The target was the multifunctional methyltransferase subunit TRM112-like protein from Bilateria, a small partner of several methyltransferases.

Target sequence: MKLLTHNMLTSKCMKGVTVGYPLKINAFDVKVSEVDFNPEFVSRIIPKLDWNVLYNAAESIGQVEDMPKSIVDDYENNTDFLKKVHRVLLEVEVINGELVCPETGRKFPISNGIPNMLLNEDEV

Starting nanobody (VHH): QLQLVESGGGLVQAGGSMRLSCAASRNIAGDLTGWHRQAPGKQRELVAKILLDMTYYADSVKGRFTISRDNTKNTVYLQMNSLKVEDTAVYYCAAFDLEDGQDYWGQGTQVTVSS

A model of the two together, with the target as the first chain:
Amino acid sequence: MKLLTHNMLTSKCMKGVTVGYPLKINAFDVKVSEVDFNPEFVSRIIPKLDWNVLYNAAESIGQVEDMPKSIVDDYENNTDFLKKVHRVLLEVEVINGELVCPETGRKFPISNGIPNMLLNEDEV
Amino acid sequence: QLQLVESGGGLVQAGGSMRLSCAASRNIAGDLTGWHRQAPGKQRELVAKILLDMTYYADSVKGRFTISRDNTKNTVYLQMNSLKVEDTAVYYCAAFDLEDGQDYWGQGTQVTVSS
């Protein structure tokens, strides 16, 4: 699971859940792989992120390094900033682990980099 | 590049049901796909979205509307039950492609709920 995907996932659909975002990450296996840098992609994605959630997720799995706590001004022209975002969004991957609803503690397994977000009929 | 085509809109009486379809030009299982609506004089609002098997609904439609996906047909559905006059809007299919970082929109389909 890439942290981009984590930023988009919620358990708010669950029965009785009012705060289902962000999901907590228990990372059992994390892989860091080199991915070709695309500054245009990173620039388009930044406005779609909850930045605090991304920062805290990266920190929780030991992968935040020197990423700023806030989005920098004029980030589209800041290659060093875009590279830091690129690494955290695309090069860091949780291979095995679990996502946890912050309200109920319901666990969603991550296997081979893929979170299973399926809910039983009694959970909706 | 992704093309989205909505269908299934029209006129329905309050309390009725309708299903919207969104046909995609490629597999969309990995995209954040959903439905938005825009009533006259209102801003466009999120109705429902799906990513992997995660679903999300606006509070105004929760329990009445269901989003689903058929990956064999590259199609996303919006099942609308217990329709209200306030559900009258143009409904847009949208997808956010997580690989290119771009939004794609359909042309919209009109839903009119009469009392």
């Amino acid at each position: 699971m890439k942290l981009l995907t984590h930023n988009m996932l919620t358990s708010k659909c669950m029965k009785g859940v009012t705060v289902g975002y962000p999901l907590k990450i228990n990372a059992f296996d994390v892989k860091v792989s080199e991915v070709d840098f695309n500054p245009e992609f990173v620039s388009r994605i930044i406005p779609k992120l909850d930045w605090n959630v991304l920062y805290n997720a990266a920190e929780s799995i030991g992968q935040v390094e020197d990423m700023p706590k806030s989005i920098v001004d004029d980030y589209e022209n800041n290659t060093d900033f875009l590279k830091k975002v690129h690494r955290v969004l695309l090069e860091v991957e949780v291979i095995n682990g679990e996502l946890v609803c912050p309200e109920t503690g319901r666990k969603f397994p991550i296997s081979n980099g893929i979170p299973n977000m399926l809910l039983n009929e009694d959970e909706v | 590049q992704l093309q989205l085509v909505e269908s299934g809109g029209g006129l329905v009486q309050a309390g009725g049901s309708m299903r919207l379809s969104c046909a995609a030009s490629r597999n969309i299982a990995g995209d954040l796909t959903g439905w938005h609506r825009q009533a006259p004089g209102k801003q466009r609002e999120l109705v429902a979205k799906i990513l992997l098997d995660m679903t999300y609904y606006a509070d105004s439609v929760k329990g009445r509307f269901t989003i689903s996906r058929d990956n064999t047909k590259n199609t996303v559905y919006l099942q609308m039950n217990s329709l209200k006059v306030e559900d009258t809007a143009v409904y847009y299919c949208a997808a956010f492609d997580l690989e290119d970082g771009q939004d794609y929109w359909g042309q919209g389909t009109q839903v009119t709920v009469s009392s």

Numbering ran sequentially along each chain, without an antibody scheme. At the site, the binder's CDR2 lay against target residues M8 to K12 and the loop around P115, while CDR3 met L4 and the helix carrying R44, I45 and K48. Nothing was measured in the lab: all structures and outcomes were computed predictions. Each trial started from the best design so far, called the template.

## Trial 1

L51Q/F96Y changed a leucine resting on target M8 and L9 and a phenylalanine against I45 and K48. Predicted binding afterward was far weaker. The variant could not be placed reliably. Both substitutions brought polar groups to largely nonpolar contacts, so either could have been responsible.

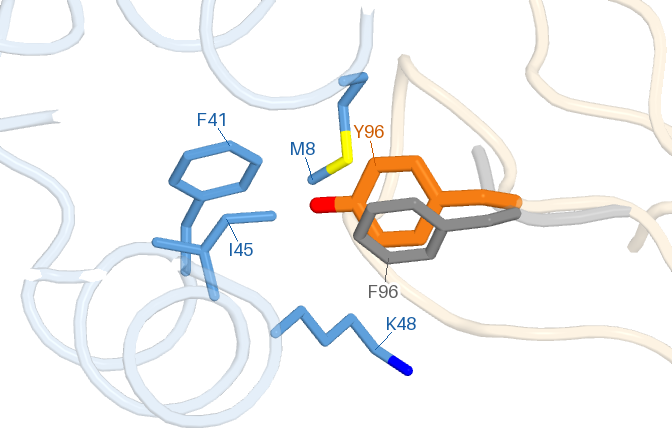
F96Y overlaid on the template's pose, with the old side chain gray, the new one orange and target M8, F41, I45 and K48 blue. Dashes in these pictures mark polar contacts in a single prediction; the text follows the consensus of the predictions, so the two can differ.

## Trial 2

D53V/D100W replaced two aspartates, one touching target L118 and the other making a backbone hydrogen bond to R44. One would have expected this variant to bind far more weakly than the template. Its pose was uncertain, leaving no contacts to explain the loss.

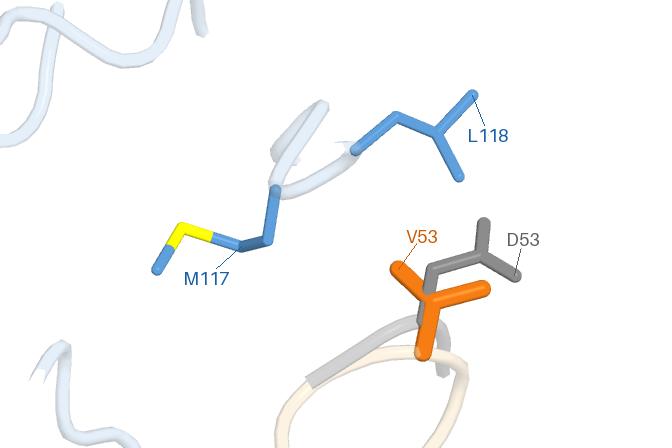
D53V beside target M117 and L118.

## Trial 3

In D53T/M54F, the aspartate had touched target L118, and the methionine L9, T10 and M117. The variant was a keeper, predicted to bind better, and became the template.

T53 hydrogen-bonded to target N116 and the M117 backbone. F54 settled among L9, L23, L99, F108, P115, N116 and M117, suggesting that its ring filled a hydrophobic pocket. Binder K62 also gained contact with target C13 and hydrogen bonds to the M14 and V17 backbones. This trial alone could not divide the credit.

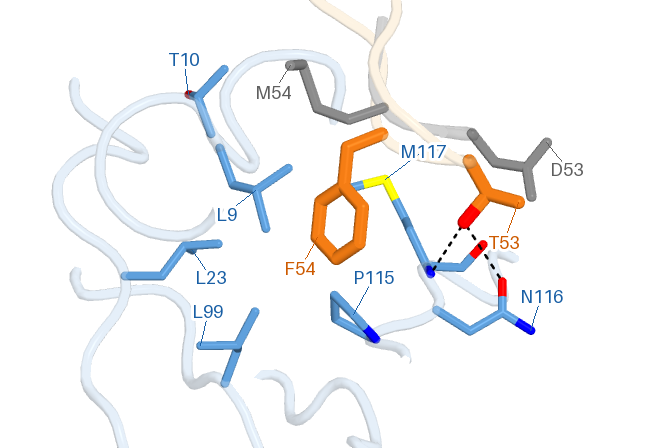
D53T/M54F among target L9, L23, L99, P115, N116 and M117.

## Trial 4

L32I altered a CDR1 leucine lying against target M8. It appeared highly detrimental to modelled binding, and no dependable pose emerged. Isoleucine branches closer to the backbone, which may have disturbed this contact or the loop's shape.

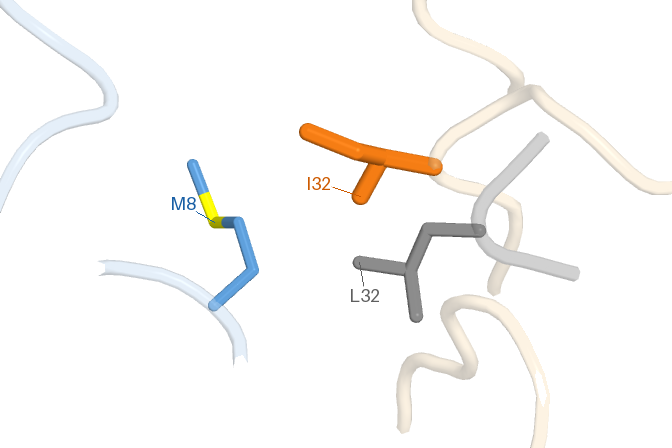
L32I next to target M8.

## Trial 5

G101D/D103S replaced a glycine that grazed target F41, R44, I45 and K48, and an aspartate salt-bridged to K48. By prediction, the pair likely disfavored complex formation strongly. Without a trustworthy pose, both a charge near nonpolar residues and the missing salt bridge remained possible causes.

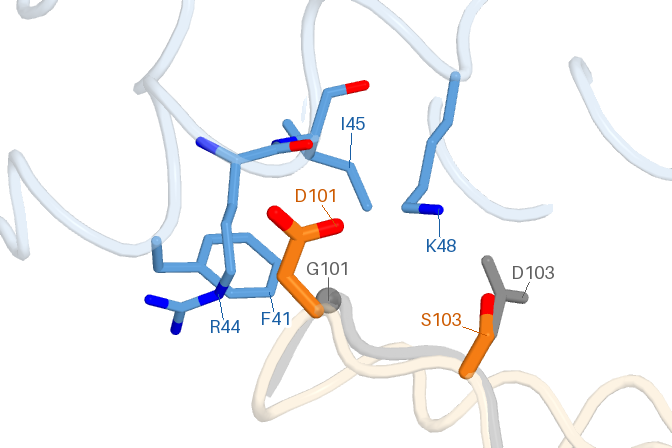
G101D/D103S overlaid on the template's pose, near target F41, R44, I45 and K48.

## Trial 6

F54L/Y56T changed the pocket phenylalanine and a tyrosine lying on target T10 and K12. Afterward, the computed affinity was much lower. The binder's placement was unresolved. Leucine may have filled the pocket less well, although its effect was not separated from threonine's.

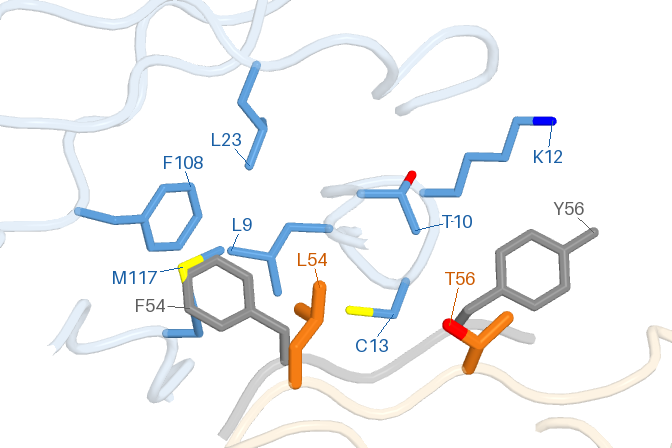
F54L/Y56T with target L9, T10, K12, L23, F108 and M117.

## Trial 7

Y56D changed only the tyrosine on target T10 and K12. Predicted binding after this substitution was stronger, and it was carried forward. D56 touched K12, while binder D59 lost its salt bridge to that lysine. A negative charge plausibly suited the lysine's surroundings, but the contacts did not clearly explain the gain.

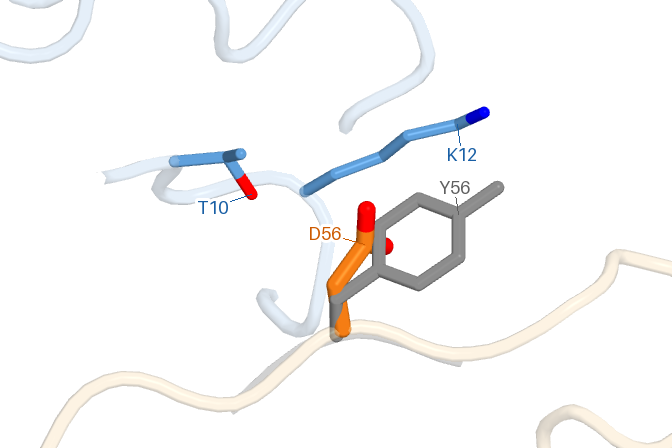
Y56D beside target T10 and K12.

## Trial 8

F54V/G101Q altered the pocket residue and the glycine skimming the target's R44 helix. One would have expected much weaker binding than with the template. No reliable complex was obtained. Valine may have been too short for the pocket, or glutamine too long beside the helix.

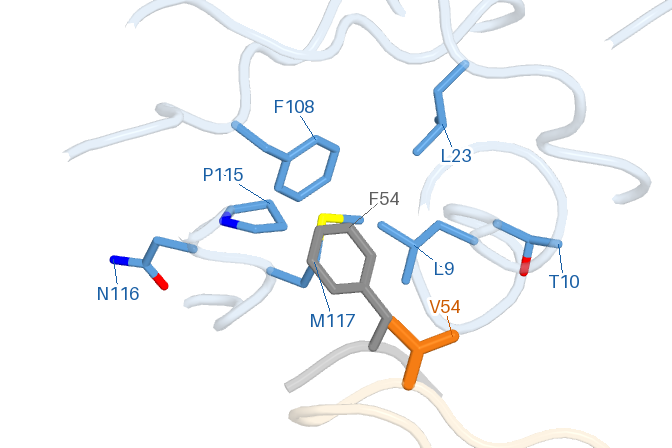
F54V among target L9, L23, F108, P115 and M117.

## Trial 9

F54Y/G101V changed the same positions, facing the pocket and the helix. The variant was dropped, with far worse predicted binding. Its pose was also doubtful. Burying a hydroxyl or crowding the helix with a branched side chain could each have been costly.

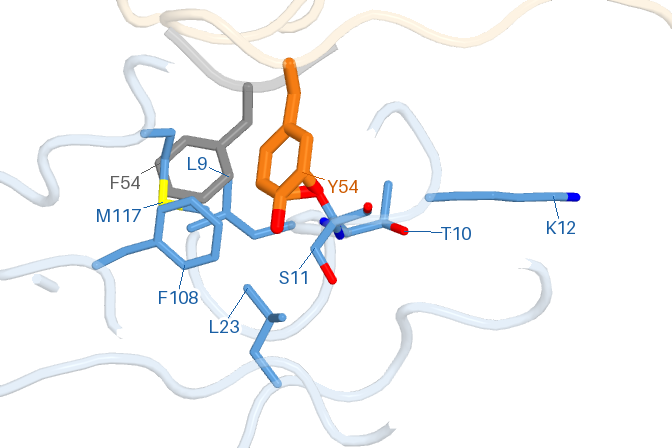
F54Y near target L9, S11, L23, F108 and M117.

## Trial 10

F54M returned the pocket phenylalanine to methionine. It appeared detrimental to computed binding. M54 touched target T10, S11, F108, M117 and L119 but no longer reached L9, L23 or L99. Among other shifts, binder T53 lost its hydrogen bond to target N116, while binder L52 gained packing. This single substitution showed that phenylalanine itself contributed, probably because a rigid ring fitted better than a flexible chain.

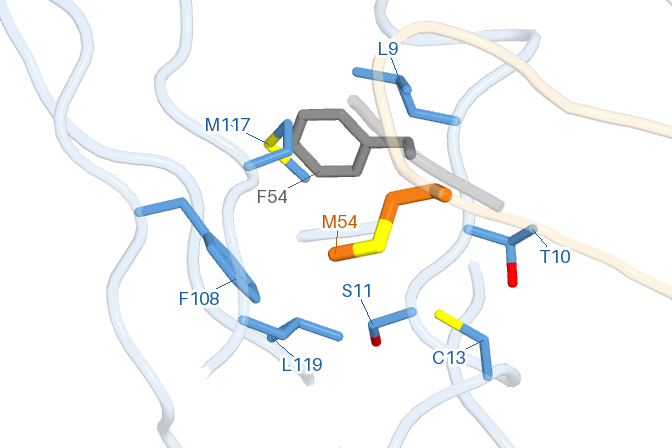
F54M with target L9, T10, S11, F108, M117 and L119.

## Trial 11

T55L/G101A changed two residues in marginal contact, the threonine with target T10, C13 and M117, and the glycine with the R44 helix. In the prediction, the pair likely favored complex formation, and both entered the template. L55 rested on target C13, and A101 on F41, R44 and I45. Either added nonpolar contact could have helped by closing a small gap.

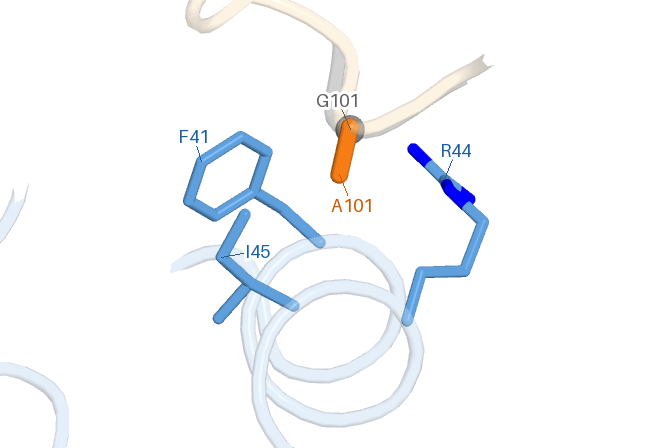
G101A facing target F41, R44 and I45.

## Trial 12

A101V/D103G replaced the alanine against the helix and the aspartate paired with target K48. The expected affinity afterward was far lower, and the binder found no convincing pose. Crowding by valine, loss of the charge pair or a loop loosened by glycine might each have contributed.

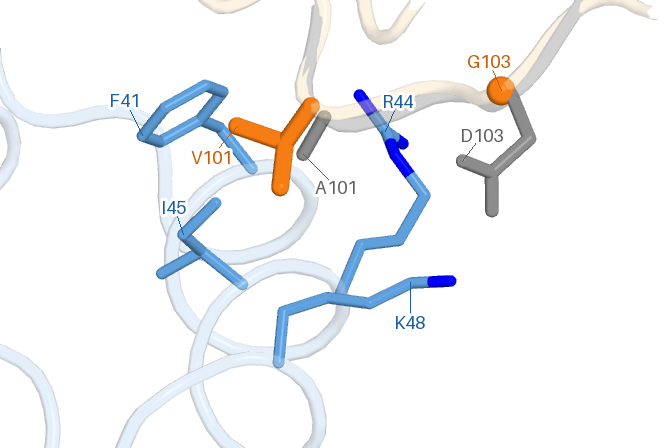
A101V/D103G overlaid on the template's pose, beside target F41, R44, I45 and K48.

## Trial 13

T53W/L55I changed the threonine hydrogen-bonded to target N116 and M117 and the leucine on C13. Modelled binding afterward was much weaker. W53 lay against N116, M117 and L118 without those hydrogen bonds, while I55 still touched C13. Binder F54, Y57 and K62 also lost contacts, suggesting that the substitutions had unsettled CDR2 and its surroundings.

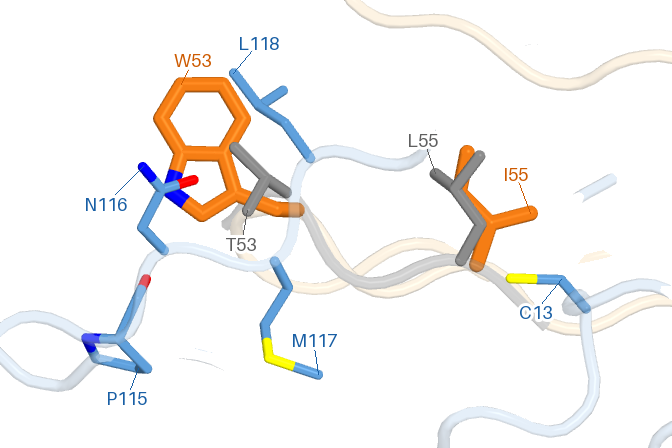
T53W/L55I with target C13, P115, N116, M117 and L118.

## Trial 14

L55N/D103E altered the residues meeting target C13 and K48. One would have expected this variant to hold the target far more weakly than the template did. Its contacts could not be assigned reliably. Asparagine may have suited the cysteine poorly, or the longer glutamate may have misplaced the charge.

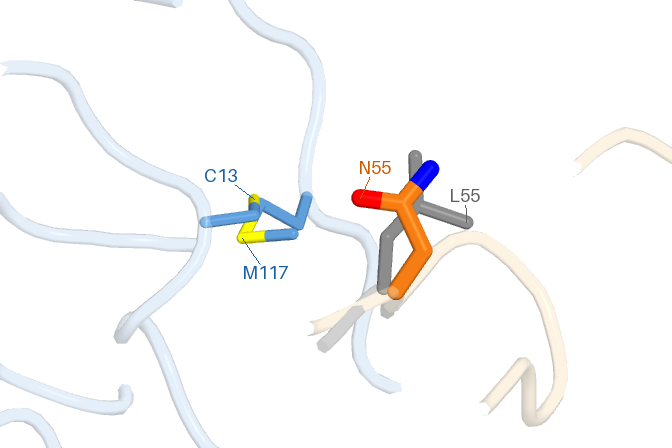
L55N overlaid on the template's pose, near target C13 and M117.

## Trial 15

L55P/F96L replaced the leucine on target C13 and the phenylalanine on I45 and K48. This variant was kept as the new template, with better predicted binding. P55 still met C13, and L96 retained only K48. The contacts did not explain the improvement, though proline might have stiffened CDR2 or leucine eased crowding.

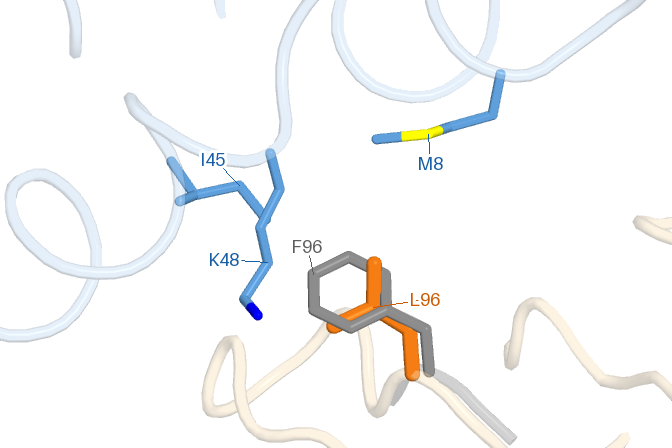
F96L beside target M8, I45 and K48.

## Trial 16

F54A/D100T changed the pocket ring and the aspartate with a backbone hydrogen bond to target R44. Afterward, predicted affinity was far lower. T100 kept that bond, but A54 touched only M117. Binder T53 lost its hydrogen bonds, and D59 lost its salt bridge to target K12, which had re-formed in the template. An emptied pocket seemed the likeliest cause, though F54A was not tested alone.

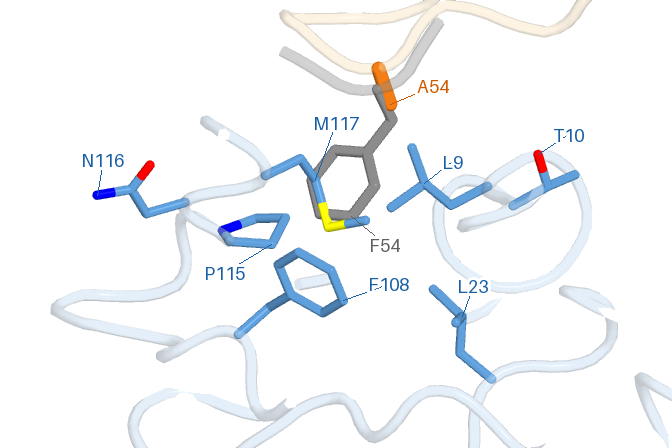
F54A among target L9, L23, F108, P115, N116 and M117.

## Trial 17

D56Y/Q102E replaced an aspartate, by then resting on target T10, and a glutamine just brushing R44. The pair appeared roughly inconsequential for predicted binding, so the template stayed. Y56 touched T10 and K12, E102 formed a salt bridge with R44, and binder A101 gained a backbone hydrogen bond to K48. Given trial 7, a benefit from glutamate may have offset the cost of restoring tyrosine.

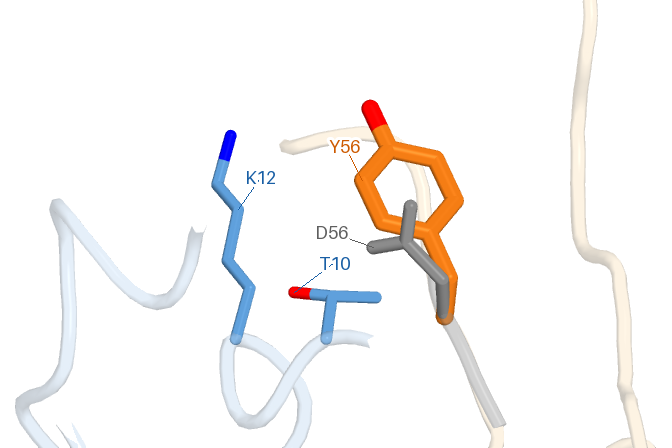
D56Y next to target T10 and K12.

## Trial 18

A101F enlarged the alanine lying on target F41, R44 and I45. As modelled, it likely disfavored complex formation by a wide margin. F101 touched L4, M8, F41, I45 and K48 but left R44. Despite its wider reach, the ring was probably too bulky for CDR3 to sit well against the helix.

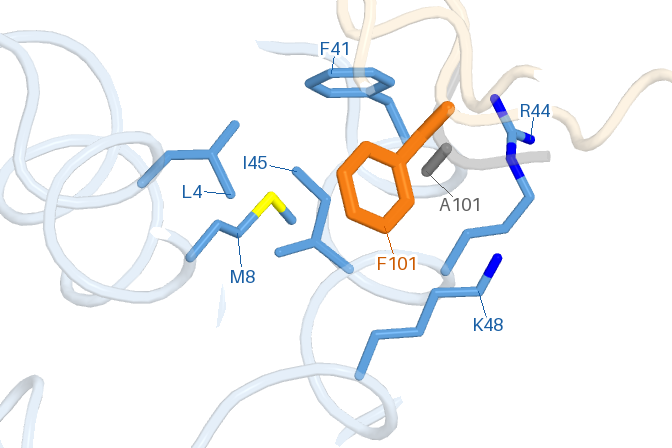
A101F among target L4, M8, F41, R44, I45 and K48.

## Final design and the target's preferences

The best design came from trial 15. It carried D53T/M54F/T55P/Y56D/F96L/G101A and was predicted to bind far better than the start, with a confidently modelled interface.

Final sequence: QLQLVESGGGLVQAGGSMRLSCAASRNIAGDLTGWHRQAPGKQRELVAKILLTFPDYADSVKGRFTISRDNTKNTVYLQMNSLKVEDTAVYYCAALDLEDAQDYWGQGTQVTVSS

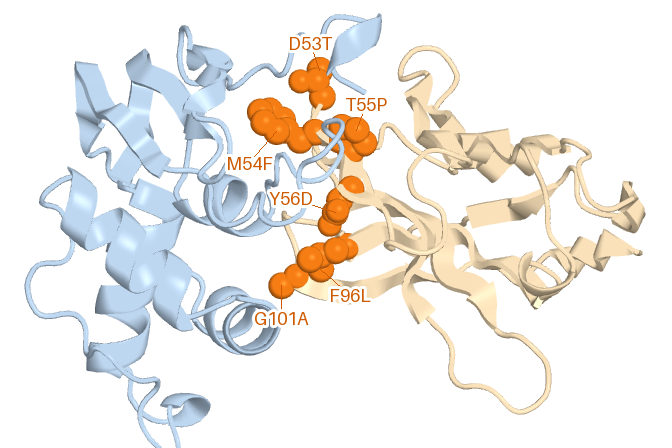
The final complex, with the target pale blue, the binder pale orange and side chains that differ from the start as orange spheres.

In CDR2, the predictions favored phenylalanine at binder position 54, in the pocket lined by target L9, L23, L99 and F108. Beside it, the best design had a small hydrogen-bonding threonine at 53 and a nonpolar proline at 55. Aspartate outranked tyrosine at 56, and framework D59 and K62 held the target's K12 loop. Leucines at 51, 52 and 98 covered nonpolar patches, and CDR1 position 32 preferred leucine to isoleucine.

Along the target's R44 helix, the favored combination was leucine at 96, a small alanine at 101 and aspartate at 103, paired with target K48. The predictions argued against replacing F54 or placing a bulky residue at 101. Bulk at 53, polar amides at 51 or 55 and changes to D103 also looked unfavorable, although that evidence came only from paired substitutions.